Heavy- and light-chain edits to an antibody Fv at an acidic face of a YopX domain-containing protein

The target is a YopX protein domain-containing protein, possibly one domain of it: MKREIKFRAWDKVYECYLYDVQGAYDTLSGCVKYENGENAVYDEECFAGFLDNDQYVVEQFTGLTDANGRKIYEGDIVRTVRTILEILIR
The starting binder is an antibody Fv, heavy chain then light chain: VH: EVQLLESGGGLVRPGGSLRLSCAASEFTFSDYGMVWVRQAPGKGLEWVSAISRSGNYTYYADSVKSRFTISRDNSKNTLYLQMNSLRAEDTAVYYCARGRPGSINLLALWGRGTLVTVSS VL: QSVLTQPPSVSAAPGQKVAVSCSGSSSNIGSIRVSWYQQLPGTAPKLLIYDNNKRPSGIPDRFSGSKSGTSATLGITGLQTGDEADYYCGTGDRSKPGYVFGGGTRLTVL

Computed backbone of the complex, before any changes:
């Protein structure tokens, strides 16, 4: 089975996710979306502009979806593990 | 109409402190990252500091790091810059600015500026 | 020292054209879209060009922008005496937080 190669970026300034940043190209792309499906605003020319950029934390799609069909990214896994550990320590 | 208005500038001795304010009106202040830019007399524009929408992330130019503190109060629609350990080279007009929604790399709205003079 | 390099001054006669250059690197102009600002004497800067080549509402089409590699250019045609100002390029930088400006270019209309 092929795994989709997808990325999202946490924007530290606007404190929201930009989805499909691997598809970021000139302003004509329309590929990069906010979680609500609206076209995202960003200043980077392409995907490379998000990489090694202090404004963003770039996360890869894991290939997994939750029970509601939402894609699970690297950052979702880290938060889930931390929440479980906090419960177990109590 | 959409506006930014700086205040709190003035004359201060080296080693002193000042707090600048920037009052925002006619837009939803909490939707924007905010920026301070300064301009020394007869010189060019220099980025100073930036702050995220909520204030959780802050960024500083190396020249002001550890001496200046950016903050915001979204309930008062006000941006602040606390300037400590002031030096003569901090003498400048200080502007607050914001971008369009989603961007601080495009400074679409600027205030009128407030003058800070650091002199003996 | 400005991160972005601009000529200190340019000049031309009314009705003519000029180009103002802005030279940077792969971490700024090469990766992130460029804006231009006009600062008329005694005033705050005003956004002139954004997203490399787009004009805000109210900016006439005799102002244009372009970008190639790590360099950007502001073009002004049909020069008027009211265009005398300082012009700054600006952009983000991947390698460090914040915004970077060019050193500014003073335009004189002779």
């Amino acid at each position: 089975m092929k795994r989709e190669i997808k990325f999202r970026a946490w924007d530290k300034v606007y404190e929201c996710y930009l989805y499909d940043v691997q598809g970021a190209y000139d302003t004509l792309s329309g590929c990069v979306k906010y979680e609500n499906g609206e076209n995202a605003v960003y200043d980077e020319e392409c995907f490379a502009g998000f990489l090694d950029n202090d404004q963003y934390v770039v996360e890869q799609f894991t290939g997994l979806t939750d029970a509601n069909g939402r894609k699970i990214y690297e950052g979702d896994i880290v938060r889930t593990v931390r929440t479980i550990l906090e419960i177990l320590i109590r | 109409e959409v506006q930014l208005l700086e205040s709190g500038g003035g004359l201060v001795r080296p080693g002193g402190s000042l707090r600048l304010s920037c009052a925002a009106s006619e837009f939803t202040f909490s939707d924007y990252g905010m920026v301070w830019v300064r301009q020394a007399p007869g010189k060019g524009l220099e980025w100073v500091s930036a702050i995220s929408r909520s204030g959780n992330y802050t960024y500083y130019a190396d020249s002001v790091k550890s001496r200046f503190t950016i903050s915001r109060d979204n309930s008062k629609n006000t941006l602040y810059l606390q300037m400590n350990s002031l030096r003569a080279e901090d003498t400048a007009v200080y502007y607050c600015a914001r971008g369009r929604p989603g961007s601080i790399n495009l400074l679409a709205l600027w205030g009128r500026g407030t003058l800070v003079t650091v002199s003996s | 020292q400005s991160v972005l390099t601009q000529p200190p001054s340019v000049s031309a006669a009314p009705g003519q054209k000029v180009a103002v250059s802005c030279s940077g690197s792969s971490s700024n102009i090469g990766s992130i879209r460029v804006s231009w600002y006009q600062q008329l004497p005694g005033t705050a800067p005003k956004l002139l060009i954004y997203d490399n080549n787009k004009r805000p509402s109210g900016i006439p089409d005799r102002f244009s922008g372009s970008k190639s590699g790590t360099s950007a250019t502001l073009g002004i045609t049909g020069l008027q005496t009211g265009d005398e100002a300082d012009y700054y390029c600006g952009t983000g930088d991947r390698s460090k937080p914040g915004y970077v400006f060019g050193g500014g270019t003073r335009l004189t209309v002779l």

Residues are numbered sequentially along each chain. Structures and outcomes alike are computed: a binding effect here is a model's prediction, not a measurement.

The modelled site on the target is rich in acid. One part is the stretch from W10 to E15; the other runs from V41 through D43, E44 and E45 to D54 and Q55. In the starting model, the second heavy-chain loop (CDR-H2) covers the first part, with S54 hydrogen bonding to target E15 and Y57 to target W10. The third heavy-chain loop (CDR-H3) brings R100, S103 and N105 to target D43. On the light chain, R33 in the first loop (CDR-L1) pairs with target E45, and R94 in the third (CDR-L3) lies against target G49 and N53. Each candidate below edits the running best, which at first is this starting design.

The first candidate carries heavy-chain R to E at position 100, in CDR-H3, and light-chain R to H at position 33, in CDR-L1. The old R100 forms a salt bridge with target D43 and packs on V41; the old R33 forms one with E45. When both edits are introduced into the running best, binding to the target is predicted to decline, so the starting design stays. E100 keeps only a backbone hydrogen bond to Y14, and H33 still packs on D43 and E45 but without the salt bridge. A likely reason is lost positive charge against acidic residues, though the two edits are not separated.

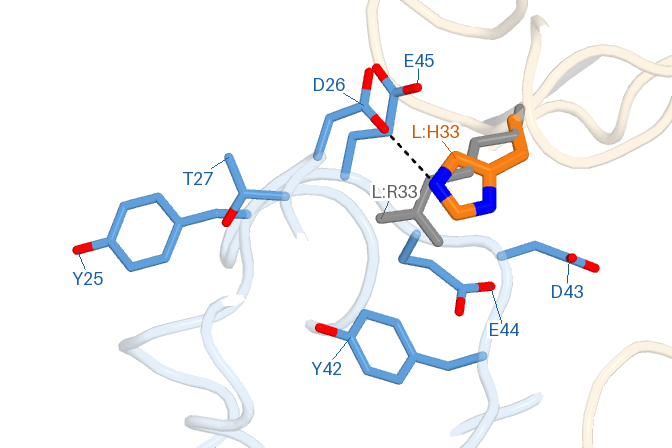
Light-chain R to H at position 33, near target Y42, D43, E44 and E45, with the old side chain gray, the new one orange and the target blue. These views use one predicted model apiece and draw its polar contacts as dashes; the text goes by what most predictions agree on, which may be fewer bonds.

The second candidate pairs light-chain S to G at position 31 with R to H at position 33, both in CDR-L1. S31 exchanges backbone hydrogen bonds with target E45, beside the R33 salt bridge to the same residue. Where these edits are made, this binder's predicted affinity slips, and the running best is unchanged. G31 keeps the backbone pairing, while H33 again lacks the salt bridge. That loss probably contributes, since H carries less positive charge than R.

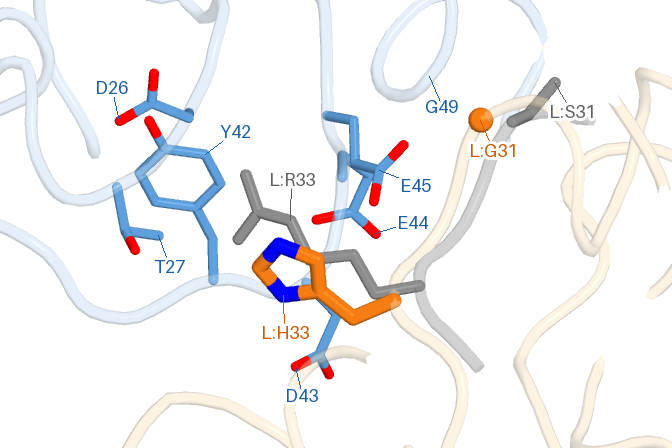
Light-chain R to H at position 33 and S to G at position 31, near target D43, E44, E45 and G49.

The third candidate carries heavy-chain S to Y at position 54, in CDR-H2, and light-chain S to P at position 95, in CDR-L3. S54 hydrogen bonds to target E15 through both backbone and side chain; S95 only grazes D52 and D54. In summary, for S to Y at position 54 with S to P at position 95, the predicted direction of binding to the target is upward, and both edits are carried forward. Y54 keeps its backbone hydrogen bond and now packs on E15, where heavy-chain R53, G55 and N56 also gain contacts. P95 exchanges backbone hydrogen bonds with D54. The larger Y side chain may help cover E15, but the pair shares the credit.

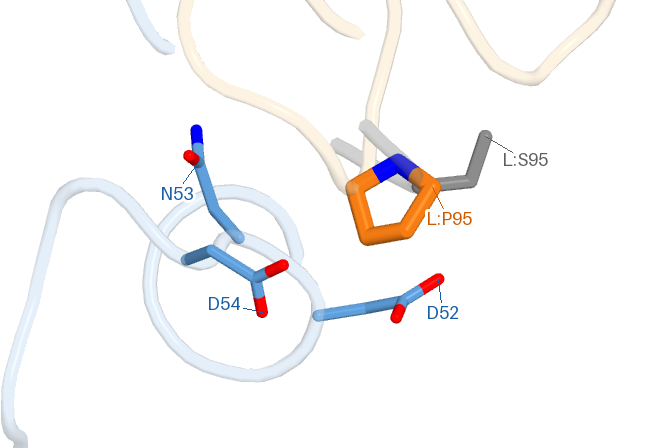
Light-chain S to P at position 95, near target D52, N53 and D54.

The fourth candidate carries light-chain I to L at position 32, in CDR-L1, and P to S at position 95, which restores the starting residue there. I32 packs on target D43, and P95 holds the backbone pairing with D54. With both edits in place, the target is predicted to be engaged far worse than by the running best, which stays. The model settles on no reliable placement, so there are no new contacts to read and no clear reason.

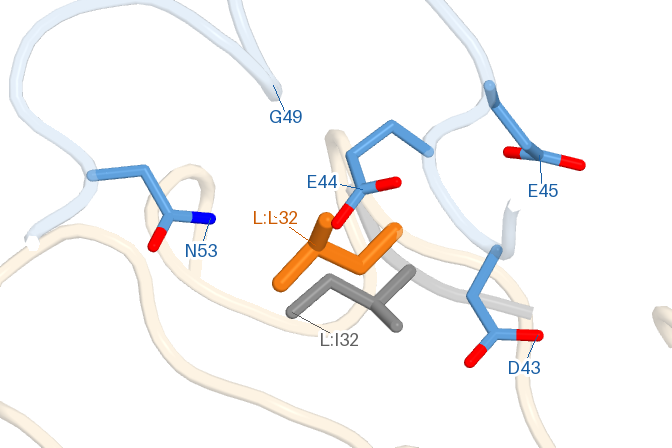
Light-chain I to L at position 32, near target D43, E44, E45, G49 and N53.

The fifth candidate changes two neighbors in CDR-L3: light-chain R to W at position 94 and P to K at position 95. In the running best, R94 hydrogen bonds to the backbone of target A48 and packs on D52 and N53, while P95 pairs with D54. When these edits are introduced into the running best, binding to the target is predicted to decline sharply, and neither is kept. No dependable pose emerges. W gives up the positive charge of R beside acidic D52, which may matter, but K95 adds charge nearby, so charge alone does not settle it.

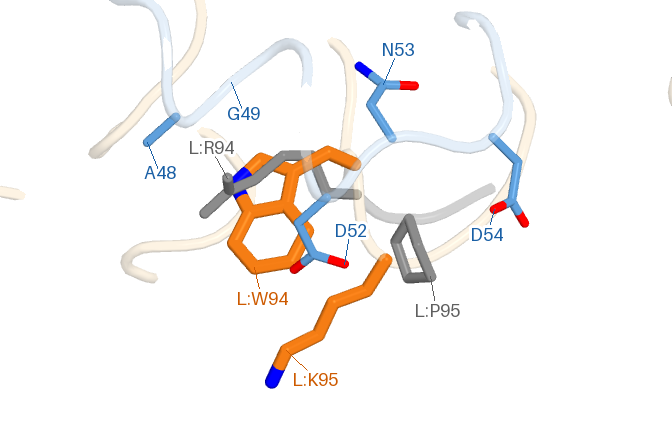
Light-chain R to W at position 94 and P to K at position 95, laid onto the earlier design's pose, near target A48, G49, D52, N53 and D54.

The sixth candidate carries heavy-chain Y to R at position 54 and Y to I at position 59, both in CDR-H2. Y54 packs on target E15, and Y59 lightly touches K12 and V13. Where these edits are made, this binder's predicted affinity slips a long way, and the running best stays. The model again gives no trustworthy placement. R might be expected to suit acidic E15, so the result is unexplained.

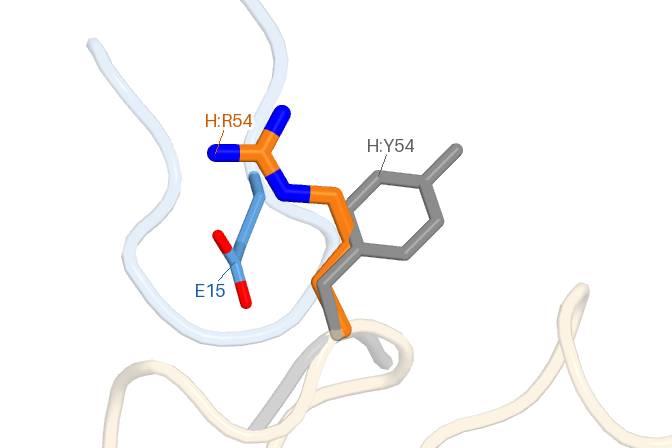
Heavy-chain Y to R at position 54, laid onto the earlier design's pose, near target E15.

The seventh candidate carries heavy-chain Y to V at position 57, in CDR-H2, and N to S at position 105, in CDR-H3. Y57 hydrogen bonds to target W10 and packs on K12 and E15; N105 hydrogen bonds to D43 and packs on it. In summary, for Y to V at position 57 with N to S at position 105, the predicted direction of binding to the target is steeply downward, and the running best is retained. The binder shifts to a different pose, where V57 packs on S29 and S105 scarcely meets D43. V lacks the polar hydroxyl of Y, a plausible part of the loss.

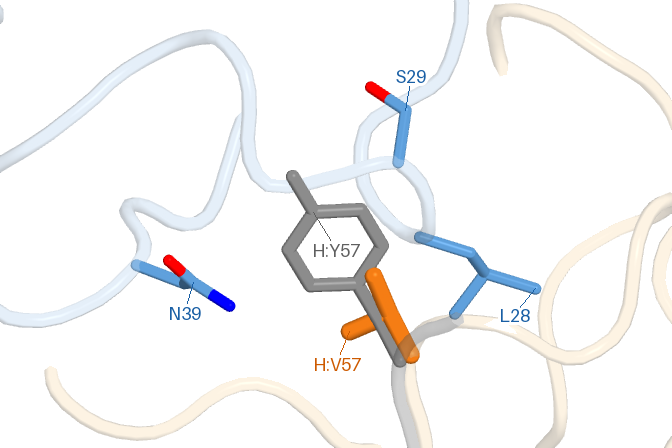
Heavy-chain Y to V at position 57, with the old binder laid onto the new pose, near target L28, S29 and N39.

The eighth candidate carries heavy-chain Y to H at position 54, in CDR-H2, and light-chain R to H at position 94, in CDR-L3. Y54 packs on target E15 and hydrogen bonds to it through its backbone; R94 hydrogen bonds to the backbone of A48 and packs on D52 and N53. With both edits in place, the target is predicted to be engaged better than by the running best, and both are carried forward. H54 repeats the contacts of Y54. H94 hydrogen bonds to E44 instead and packs on G49, D52 and N53. The polar contact with acidic E44 may help, but no candidate tests either edit alone.

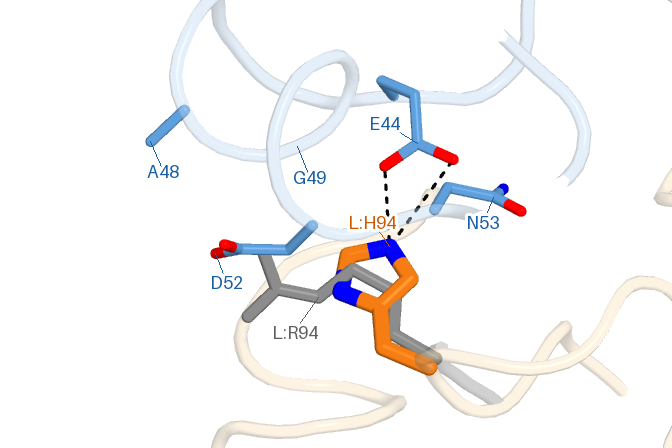
Light-chain R to H at position 94, near target E44, A48, G49, D52 and N53.

The ninth candidate carries heavy-chain R to K at position 53, in CDR-H2, and light-chain R to Q at position 33, in CDR-L1. R53 hydrogen bonds to the backbone of target Y14 and packs on Y14 and E15; R33 holds its salt bridge with E45. When these edits are introduced into the running best, binding to the target is predicted to decline, and the running best stays. K53 keeps most of its contacts but no longer packs on E15, and Q33 keeps D43 but loses E45. Q is uncharged, so a missing salt bridge is again a likely factor, as with H at this position.

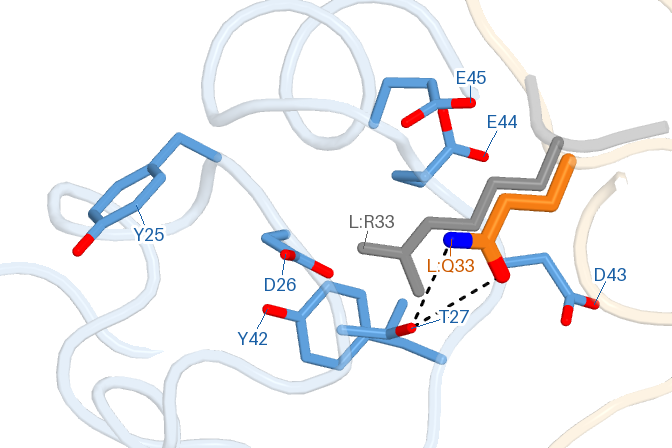
Light-chain R to Q at position 33, near target Y42, D43, E44 and E45.

The tenth candidate returns to light-chain I to L at position 32 and P to S at position 95, now on the newer running best. I32 packs on target D43, and P95 pairs with D54 through its backbone. Where these edits are made, this binder's predicted affinity slips far, and neither is kept. This time a pose is available: L32 packs on D43 and E44, while S95 has no lasting contact. The R33 salt bridge with E45 also disappears. The loss of P95's pairing fits the decline, but L32 cannot be cleared of blame.

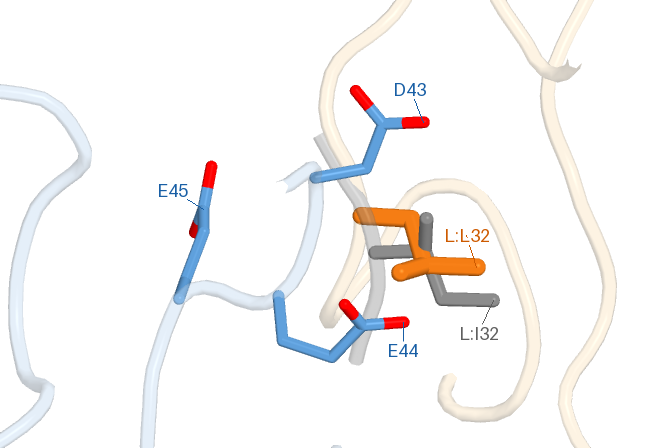
Light-chain I to L at position 32, near target D43, E44 and E45.

The eleventh candidate carries light-chain H to K at position 94 and P to Y at position 95, in CDR-L3. H94 hydrogen bonds to target E44 and packs on G49, D52 and N53; P95 pairs with D54. In summary, for H to K at position 94 with P to Y at position 95, the predicted direction of binding to the target is strongly downward, and the running best stays. K94 turns to the backbone of A48 and packs only on N53, while Y95 just brushes D52. The R33 salt bridge is lost too. The much larger Y may disturb this loop, although the edits are not separated.

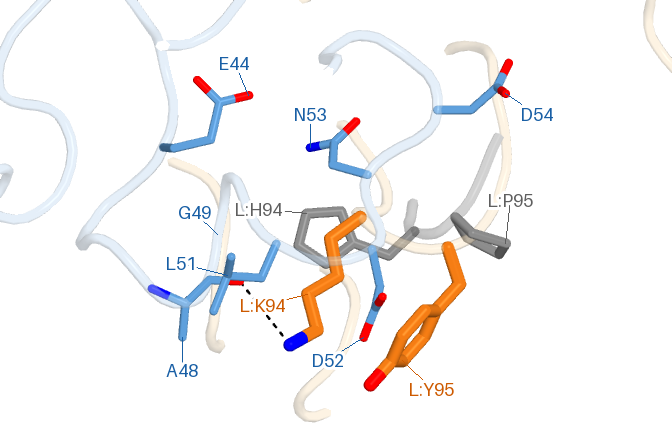
Light-chain H to K at position 94 and P to Y at position 95, near target E44, A48, G49, D52, N53 and D54.

The twelfth candidate carries heavy-chain G to Q at position 55, in CDR-H2, and light-chain I to F at position 32, in CDR-L1. G55 makes a backbone hydrogen bond to target E15, and I32 packs on D43. With both edits in place, the target is predicted to be engaged far worse than by the running best, which is kept. Q55 only skims E15, and N56 beside it loses its own backbone hydrogen bond. F32 packs on D43 and E44, yet R33 loses E45 and H94 loses E44. Q is bulkier than G and may crowd the loop.

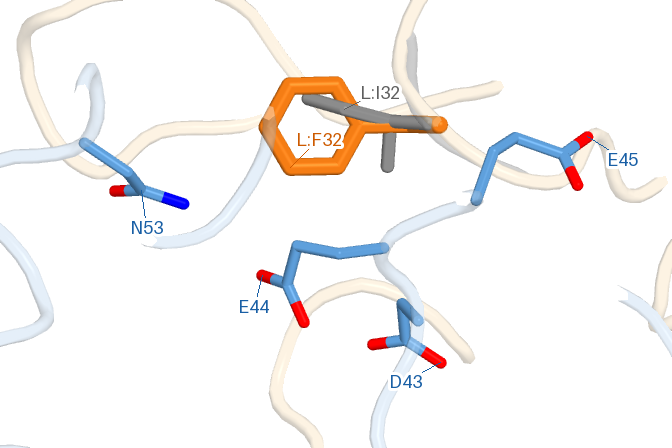
Light-chain I to F at position 32, near target D43, E44, E45 and N53.

The thirteenth candidate carries light-chain I to E at position 32, in CDR-L1, and P to N at position 95, in CDR-L3. Again, I32 packs on target D43 and P95 pairs with D54. When these edits are introduced into the running best, binding to the target is predicted to decline sharply, and neither is carried forward. No reliable pose results. E places a negative charge near acidic D43, so repulsion is a reasonable suspicion.

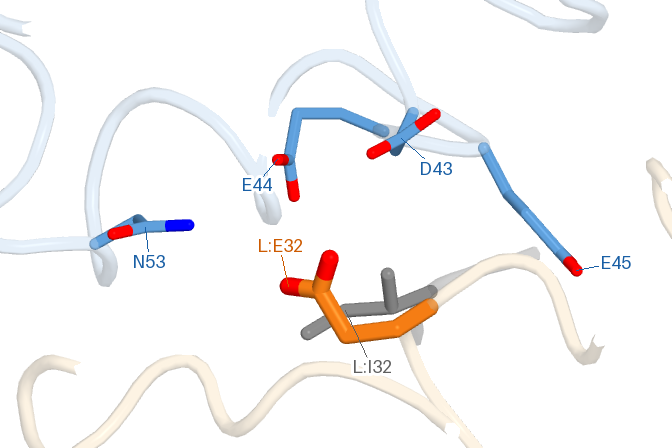
Light-chain I to E at position 32, near target D43, E44, E45 and N53.

The fourteenth candidate carries heavy-chain H to R at position 54, in CDR-H2, and S to H at position 103, in CDR-H3. H54 packs on target E15, and S103 hydrogen bonds to D43. Where these edits are made, this binder's predicted affinity slips markedly, and the running best stays. R54 keeps its contacts and adds a side-chain hydrogen bond to the backbone of E15, but H103 packs on V41 instead of bonding to D43. H is larger than S, which may explain the displaced contact.

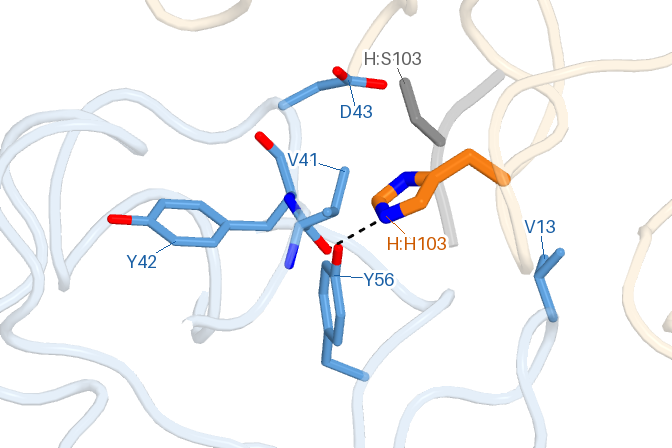
Heavy-chain S to H at position 103, near target V13, V41, Y42, D43 and Y56.

The fifteenth candidate carries heavy-chain Y to K at position 59, in CDR-H2, and N to D at position 105, in CDR-H3. Y59 hydrogen bonds to the backbone of target K12, and N105 packs on D43. In summary, for Y to K at position 59 with N to D at position 105, the predicted direction of binding to the target is steeply downward, and neither edit is kept. The pose is too uncertain to read. Like charges offer a possible reason at both sites: K faces K12, and D faces D43.

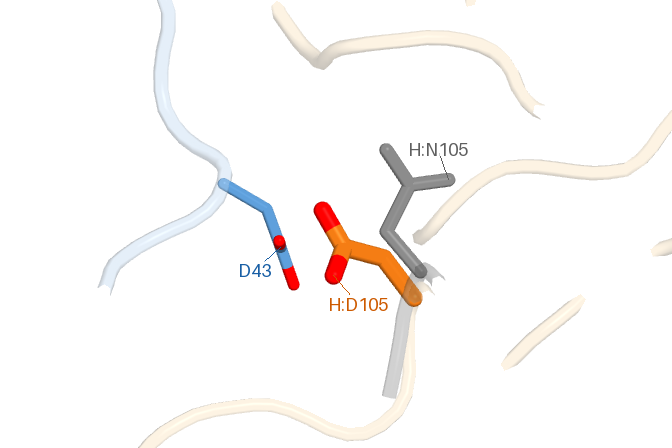
Heavy-chain N to D at position 105, laid onto the earlier design's pose, near target D43.

The sixteenth candidate carries heavy-chain S to Y at position 52, in CDR-H2, and light-chain K to R at position 96, in CDR-L3. S52 packs on target V13 and E15 and hydrogen bonds to E15; K96 makes only slight contact with N53 and D54. With both edits in place, the target is predicted to be engaged far worse than by the running best, which stays. No confident placement is found. Y is much larger than S and may not fit there, whereas K to R preserves charge.

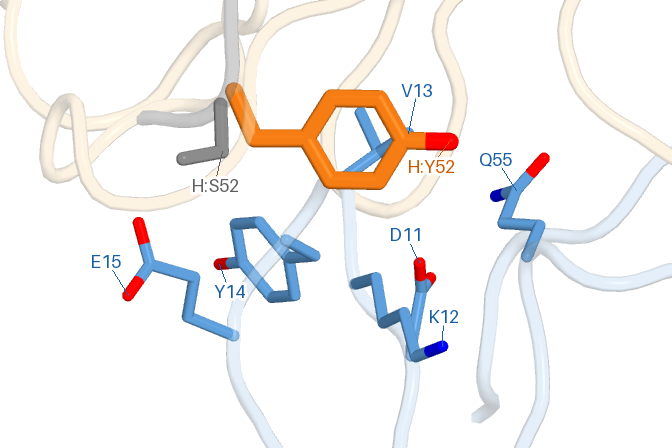
Heavy-chain S to Y at position 52, laid onto the earlier design's pose, near target K12, V13, Y14 and E15.

The seventeenth candidate carries heavy-chain Y to F at position 57, in CDR-H2, and light-chain S to K at position 31, in CDR-L1. Y57 hydrogen bonds to target W10 and packs on K12 and E15; S31 pairs with E45 through its backbone. When these edits are introduced into the running best, binding to the target is predicted to decline sharply, and the running best stands. F57 keeps the packing but loses W10, and S52, R53 and G55 each lose a contact with E15. K31 even gains a salt bridge with D52. The missing hydroxyl of Y57 is a likely contributor, as with V at this position.

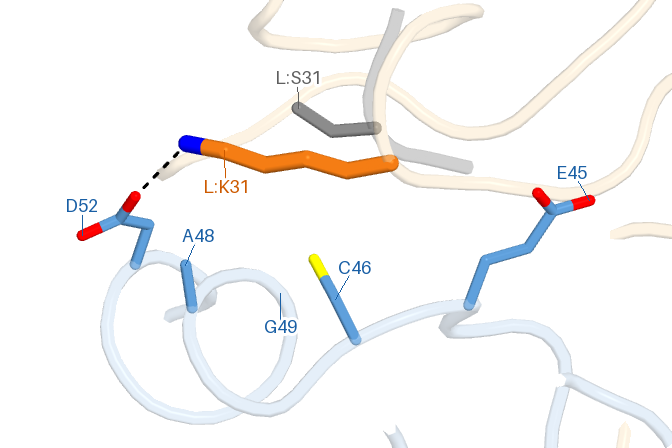
Light-chain S to K at position 31, near target E45, A48, G49 and D52.

The overall best is therefore the eighth candidate, which differs from the start by heavy-chain H54 and light-chain H94 and P95. It is predicted to bind better than the start, with moderate confidence in its interface: VH: EVQLLESGGGLVRPGGSLRLSCAASEFTFSDYGMVWVRQAPGKGLEWVSAISRHGNYTYYADSVKSRFTISRDNSKNTLYLQMNSLRAEDTAVYYCARGRPGSINLLALWGRGTLVTVSS VL: QSVLTQPPSVSAAPGQKVAVSCSGSSSNIGSIRVSWYQQLPGTAPKLLIYDNNKRPSGIPDRFSGSKSGTSATLGITGLQTGDEADYYCGTGDHPKPGYVFGGGTRLTVL

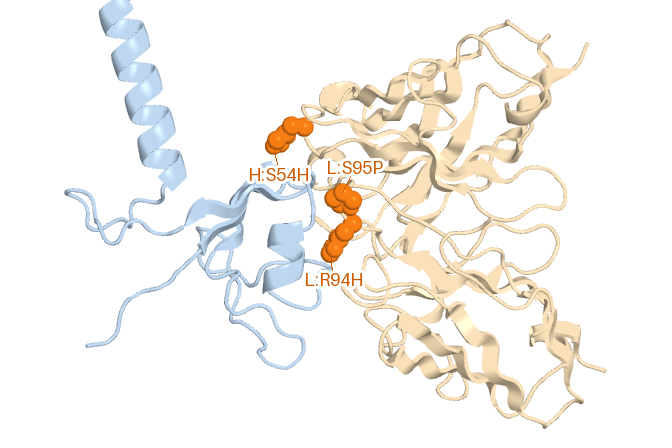
The whole final complex, with the target pale blue, the binder pale orange and the side chains that differ from the start shown as orange spheres.

The predictions favor a binder that answers this target's acids with well-placed polar and positive groups. Light-chain position 33 favors R, which reaches target E45; H and Q both lose that salt bridge and do worse, always alongside another edit. Heavy-chain R100 serves D43 in the same way, and the one candidate with E there does worse. Near D43, S103 and N105 are best left small or neutral and polar, and added negative charge is best avoided.

Around target E15, the heavy chain favors small S52 and G55, with Y or H at position 54. R at 54 appears only in candidates that fall far behind, even when its contacts survive. Y57 seems to need both its ring and its hydroxyl, since V and F both accompany large losses. Y59 is also best kept, as neither I nor K helps.

On the light chain, P95 pairs with target D54, and every candidate that replaces it does far worse, though never as a lone edit. H94, which meets E44, is favored over K; W, tried in place of the earlier R, also fares badly. I32 is the safest choice against D43, though the contacts do not explain why L and F fail to help. Extra positive charge is no remedy by itself: K31 gains a salt bridge in a candidate that still falls far behind. Because the edits always come in pairs, these preferences remain provisional until each is tested alone.